# An antibody Fv against a winged helix-turn-helix regulator

The target is a winged helix-turn-helix transcriptional regulator, or possibly one domain of it, from unclassified Caldilineaceae.

Target sequence: MAPVRRSRDVSVPELSEEPVSESSAKRNATDAATVSLAAAFKAVGHPVRLKILELLSRQSGPMCVCHIESNFVLSQPTISHHLRLLRRAGLVVSERRGTWIYYSTAKEGVATLQQFLNLIMPDHGEHTHGIPN

Starting binder, numbered sequentially along each chain: VH: QVQLQESGPGLVKPSETLSLTCTVSGYTNEFLVLWNWIRQPFGKGLEWMGYISGLGYTRFNPSLKNRVTISRDTSKNQFSLKLSSVTAADTAVYYCARRFSPYESHYWGQGTTVTVSS VL: DIQMTQSPSSLSASVGDRVTITCRASQDVDDDLNWYQQKPGKAPKLLIYYADNLESGVPSRFSGSGSGTDYTFTISSLQPEDIATYFCQQSFLVPYTFGGGTKLEIK

Computed backbone of the complex, before any changes:
Amino acid sequence: MAPVRRSRDVSVPELSEEPVSESSAKRNATDAATVSLAAAFKAVGHPVRLKILELLSRQSGPMCVCHIESNFVLSQPTISHHLRLLRRAGLVVSERRGTWIYYSTAKEGVATLQQFLNLIMPDHGEHTHGIPN
Amino acid sequence: QVQLQESGPGLVKPSETLSLTCTVSGYTNEFLVLWNWIRQPFGKGLEWMGYISGLGYTRFNPSLKNRVTISRDTSKNQFSLKLSSVTAADTAVYYCARRFSPYESHYWGQGTTVTVSS
Amino acid sequence: DIQMTQSPSSLSASVGDRVTITCRASQDVDDDLNWYQQKPGKAPKLLIYYADNLESGVPSRFSGSGSGTDYTFTISSLQPEDIATYFCQQSFLVPYTFGGGTKLEIK
Repeated sequence: MAPVRRSRDVSVPELSEEPVSESSAKRNATDAATVSLAAAFKAVGHPVRLKILELLSRQSGPMCVCHIESNFVLSQPTISHHLRLLRRAGLVVSERRGTWIYYSTAKEGVATLQQFLNLIMPDHGEHTHGIPN
Repeated sequence: QVQLQESGPGLVKPSETLSLTCTVSGYTNEFLVLWNWIRQPFGKGLEWMGYISGLGYTRFNPSLKNRVTISRDTSKNQFSLKLSSVTAADTAVYYCARRFSPYESHYWGQGTTVTVSS
Repeated sequence: DIQMTQSPSSLSASVGDRVTITCRASQDVDDDLNWYQQKPGKAPKLLIYYADNLESGVPSRFSGSGSGTDYTFTISSLQPEDIATYFCQQSFLVPYTFGGGTKLEIK
């Protein structure tokens, strides 16, 4: 899971207790994997962060923070804030190369989101001939 | 609920490969879970060695990347560490650890001591 | 690599005392700073993440603060069960590095 694990982002510790009504608390006990998946989607769900991820995906390697910032009409603190949210969600990784910090997409996080979307993808069977198997 | 247990030989000869397994019980295969190896030489600090994700993606400490391999066996709920070409400097307690963030570790195994000695 | 310097390396205090441990990073770690407790013969246990967030189930006497390169861990009223070694760890840059630890003892 990305670094995102806040008490304010998780209203039910998985531990999470029985604050909800009745036995549904046991059945609705928050799975930690579901909580972290939701947090990762929340981190992607912002126009600036989507653009940062798109920008990084077009590079053949990591991109320095200064170059990322030059692609936006936003202040350096604002871009750094969005990068922090993406990093804590496990969607980017930072590394030092020389004197600069570089960012790249984190395959482990992005692939997880991709796999979930594929899992819930509806079947296109309305226009599919034959359903052999 | 989740429990981790390290296993493997406690003694390894110099120049050989250290091989450890972490067995996970209680629950496994969460999408955003990272399975870490961390070691602690006696009386010294902790060193992050690397992780493997639930989907098989790995990252390693650059100082170890030429010697370290982390792999998983989902059928046995296990993930493994191999460290090649060991020396006395690799003598340490080795921990496996599970977390949903690549940077924090919430559940840790008990640790296993590996001594590198002739 | 980001060097993490803890001070003091050891500390003796009485039950009920306020205990403060500091961690200095060789560069800004953007509040991606964690605190762990390790009791003798045991694995570390996460107490504080992202500089000031208390992990679930950790007593409220533990807290963290700081930003940039300078971080502080505090026990507001020391209890006998708090005897342990405490470590900070940055999670901003690979490799994720730990401080050298602070051994806490009861007088």

All structures and effects described here are model predictions, untested by experiment.

## The CDRs and the target's strands and helices

In the opening round, predicted affinity improved for the heavy G54Y/light L93V variant. The tyrosine, in CDR-H2, brushed target Q115, where glycine had made no lasting contact. The smaller valine in CDR-L3 kept leucine's contacts with target strand residues S94, E95 and I101. As the binder repositioned, light V94 gained a backbone-to-backbone hydrogen bond with target S94. Such pairing depends on chain alignment and may have contributed. This design became the current lead.

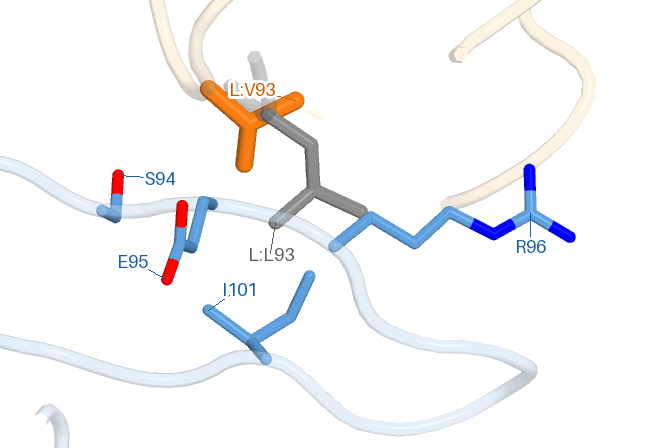
Light L93V near target S94, E95, R96 and I101, with the old side chain gray, the new one orange and target residues blue. Here and below, any dashes link polar atoms that lie close in one sampled model; the text counts only contacts that most of the models share.

The heavy P102R/light S91H variant was predicted to bind about as well as the current lead, and was not kept. In CDR-H3, proline had rested on target G90, while the longer arginine lay against target A39 and A89 without forming a salt bridge. Light position 91 made no stable contact either way. One modest contact patch seemed to replace another.

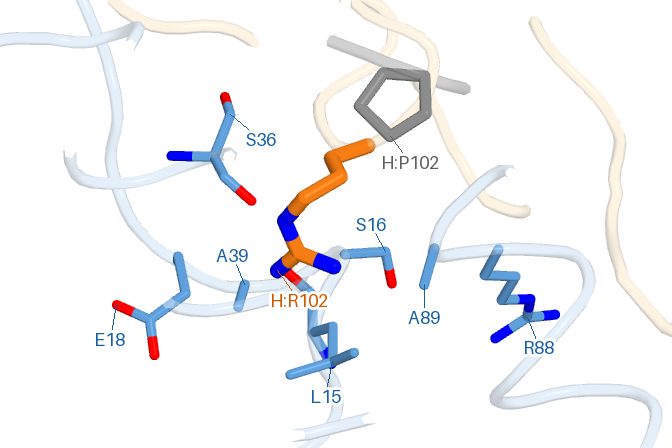
Heavy P102R near target S36, A39, R88 and A89.

Heavy L55E/Y103R was binding-neutral in the model, so the current lead stayed. Leucine had covered target helix residues A111 and Q115; glutamate kept A111 and hydrogen-bonded to target T112. Tyrosine had leaned on target R88 and hydrogen-bonded to its backbone, whereas arginine only grazed target V35. Heavy F31 also lost its backbone hydrogen bond to target T112. Gains and losses may have cancelled.

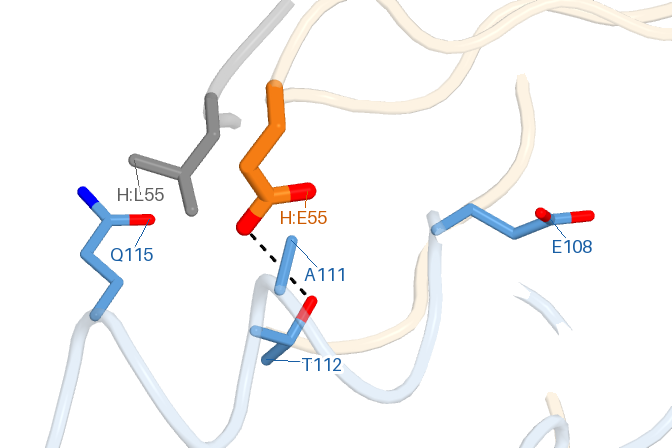
Heavy L55E near target E108, A111, T112 and Q115.

## CDR-H3 and its surroundings

The next round introduced heavy S105E/light N53F, and the predicted grip loosened. Heavy position 105 had no persistent target contact before or after. In CDR-L2, phenylalanine lost asparagine's faint contact with target V12. These local differences explained little, although the binder moved and heavy F31 again lost its hydrogen bond to target T112. The changes were dropped.

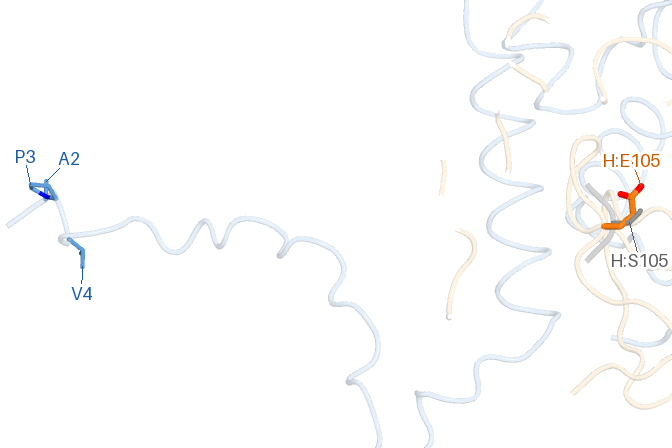
Heavy S105E with target A2, P3 and V4.

Predicted binding after heavy Y103F/E104G was weaker, and the current lead stood. Phenylalanine lacks tyrosine's hydroxyl, and it lost both the hydrogen bond and the ring contact with target R88. Heavy position 104 stayed clear of the target, though glycine could have made the loop more flexible. Since the previous round involving heavy Y103 had given up the same contacts at no net cost, their loss was not a sufficient explanation.

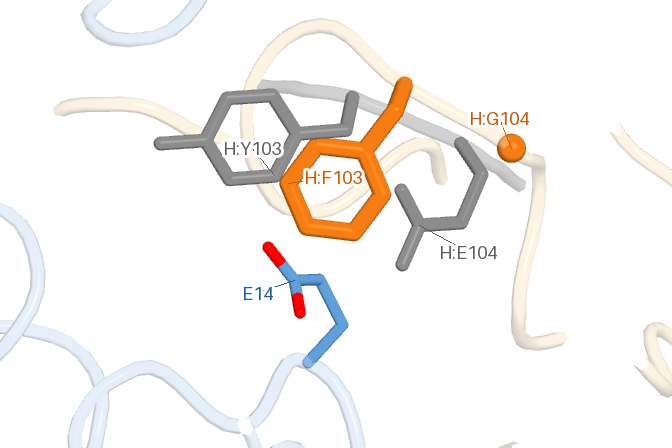
Heavy Y103F/E104G near target E14, with the old binder laid onto the new pose.

Given heavy Y51E/P102S, the binder was expected to bind worse, and the pair was discarded. Heavy Y51 in CDR-H2 had lain against target E108 and hydrogen-bonded to it. Glutamate instead placed a negative charge beside that acid, a likely source of repulsion. Serine also lost proline's contact with target G90, so either change could have contributed.

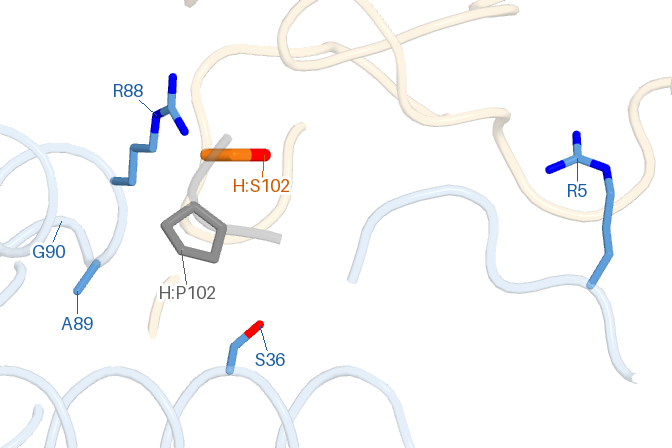
Heavy P102S near target S36, R88, A89 and G90.

For the heavy S101F/light V94L variant, computed affinity rose. Serine had only skimmed target S36, but the phenylalanine ring settled onto target A89 and G90, where a helix ends. Such small residues leave room for a bulky hydrophobic group. Leucine preserved the backbone pairing with target S94 and added contact with target V93. In the adjusted pose, heavy L32 reached target G109 and heavy P102 reached target A39. Greater nonpolar burial plausibly helped, and this became the current lead.

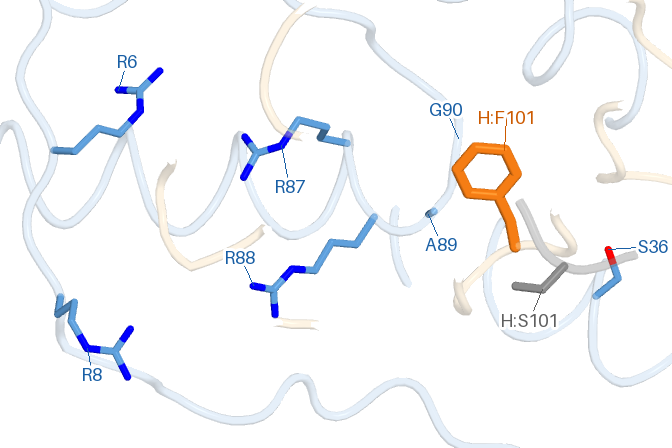
Heavy S101F near target S36, R87, R88, A89 and G90.

The heavy L55M/heavy P102R/light N53V variant was a poorer predicted binder than the current lead and was set aside. Methionine touched target Q115 in place of A111, arginine kept proline's contact with target A39, and light position 53 remained out of contact. Nearby, heavy F31, L32 and F100 lost their respective contacts with target L37, G109 and S36, while other contacts formed. The rearrangement may have mattered more than any one side chain.

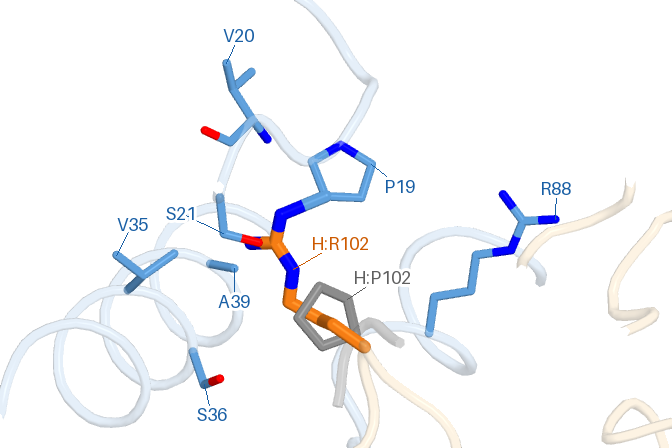
Heavy P102R near target V20, S21, V35, S36 and A39.

## The light-chain loops and the surface around target E108

Light D28N/L94Q made no real difference to modelled binding, leaving the current lead in place. Asparagine in CDR-L1 lost aspartate's contact with target R6. Glutamine lost leucine's contact with target V93 but retained the backbone hydrogen bond to target S94. This suggested that the main chain mattered more than the side chain at light position 94.

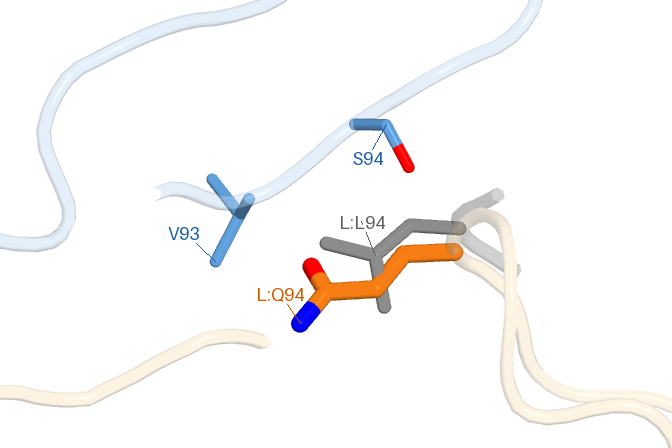
Light L94Q beside target V93 and S94.

With heavy S53Y/R59K/Y103H, the predicted hold on the target slackened, and the changes were not adopted. Tyrosine at heavy 53 touched target E108, as serine had. Heavy R59 had contacted target V93 and formed a salt bridge with target E108, but lysine paired with target E95 instead. Heavy L34 and Y51 also lost E108, while heavy position 103 was by now out of contact with either side chain. Keeping a positive charge did not preserve the network, possibly because lysine lacks arginine's broad hydrogen-bonding group, or because the new tyrosine crowded the site.

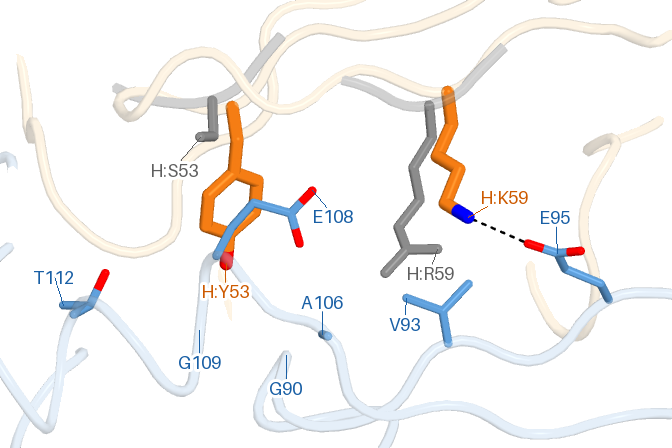
Heavy R59K/S53Y near target V93, E95, E108, G109 and T112.

Computed binding after heavy L32I/heavy R59E/light D31Y was far weaker, so the current lead remained. In CDR-H1, the beta-branched isoleucine kept target G109 and T112 but lost S36 and A40. Glutamate at heavy 59 lost target V93 and the E108 salt bridge, and heavy L34 and Y51 again let go of E108. New hydrogen bonds to that acid from heavy S53 and L55 apparently did not compensate. The light-chain tyrosine traded a salt bridge with target R8 for contact with target R84. Charge reversal near E108 was a plausible cause, though it was not tested alone.

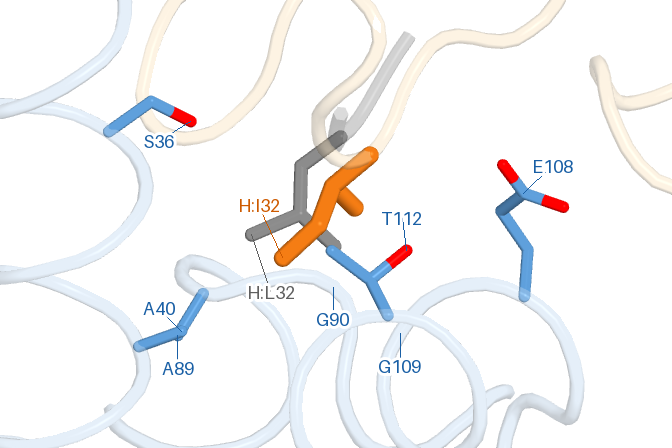
Heavy L32I near target S36, A40, G109 and T112.

Light D28P/F92E was expected to reduce binding and was left behind. Proline lost the contact with target R6, a loss tolerated earlier with asparagine, though proline also constrains the backbone. Light F92 in CDR-L3 had nestled against target R6, R87 and I101. Glutamate retained R87 and the backbone hydrogen bond to target S94, but shed the others and formed no salt bridge. Despite the nearby arginines, this spot seemed better suited to an aromatic ring.

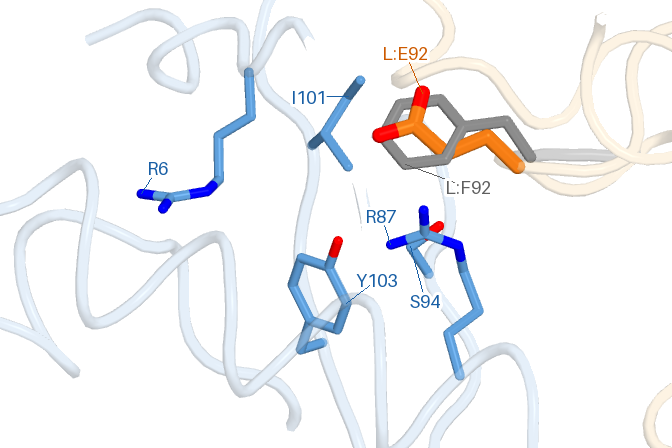
Light F92E near target R6, R87, S94, I101 and Y103.

## The CDR1 loops and their neighbors

For the heavy F31D/light D31G variant, predicted affinity increased, making it the current lead. Aspartate kept phenylalanine's contacts with target A33 and T112 but lost L37. Glycine gave up the salt bridge to target R8 and the backbone hydrogen bond to target R88. However, neighboring light D30 gained a backbone hydrogen bond to R88 and contact with target R84. Glycine may have let the loop settle against this basic helix, but the contacts did not clearly explain the gain.

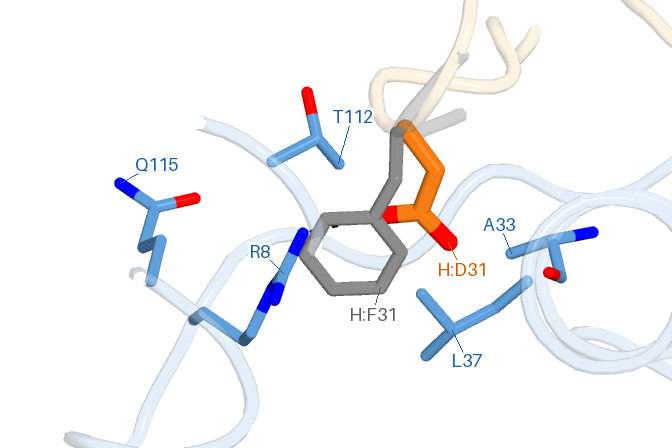
Heavy F31D near target A33, L37, T112 and Q115.

The heavy E30I/L55T/F100L variant was predicted to bind better than the current lead and replaced it. Glutamate in CDR-H1 had been making no lasting contact, whereas isoleucine met target L37 and F116, a natural hydrophobic match. Threonine kept leucine's contact with target A111. Leucine in CDR-H3 sat against target A32 and S36, which phenylalanine had only brushed. Heavy L32 also gained a backbone hydrogen bond to target S36, and heavy F101 and P102 reached target R88 and V20, respectively. Closer nonpolar fit probably helped, but no single change could be credited.

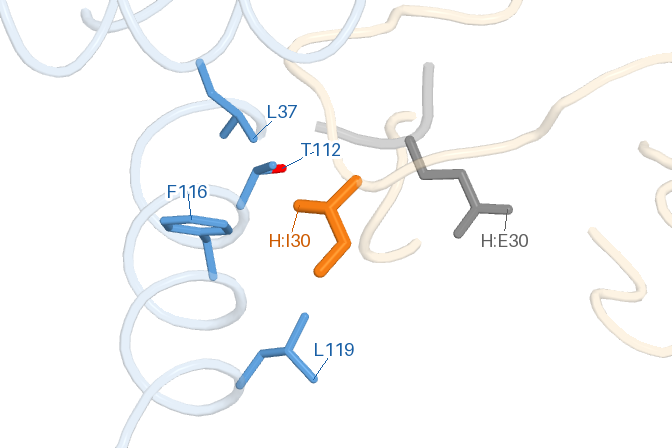
Heavy E30I near target L37, T112, F116 and L119, with the old binder laid onto the new pose.

## The whole interface

That design was the best overall, with a confidently modelled interface and far stronger predicted binding than the start. It carried heavy E30I/F31D/G54Y/L55T/F100L/S101F and light D31G/L93V/V94L.

Final sequence: VH: QVQLQESGPGLVKPSETLSLTCTVSGYTNIDLVLWNWIRQPFGKGLEWMGYISYTGYTRFNPSLKNRVTISRDTSKNQFSLKLSSVTAADTAVYYCARRLFPYESHYWGQGTTVTVSS VL: DIQMTQSPSSLSASVGDRVTITCRASQDVDGDLNWYQQKPGKAPKLLIYYADNLESGVPSRFSGSGSGTDYTFTISSLQPEDIATYFCQQSFVLPYTFGGGTKLEIK

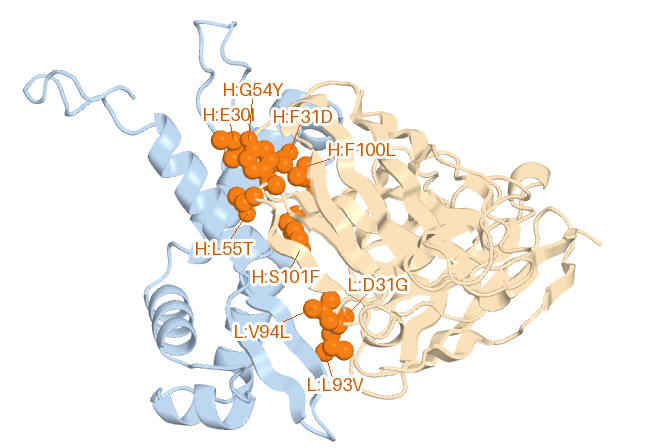
The final complex, with the target pale blue, the binder pale orange and side chains that differ from the start as orange spheres.

The predictions favored hydrophobic side chains on the target's helical surfaces: heavy I30 on target L37 and F116, heavy L32 among target L37, A40, G109 and T112, heavy L100 on target A32 and S36, and heavy F101 on target A89 and G90. Target E108 was best served by hydrogen-bonding heavy Y51 and positively charged heavy R59.

On the light chain, the favored designs kept acidic D30 and D32 against target R84, R87 and R88, aromatic F92 on target R87 and I101, and backbone pairing between light position 94 and target S94.

The predictions argued against acids at heavy 51, heavy 59 or light 92, and against changes that disrupted the network around target E108. Because every round combined changes, these preferences remained inferences about the individual positions.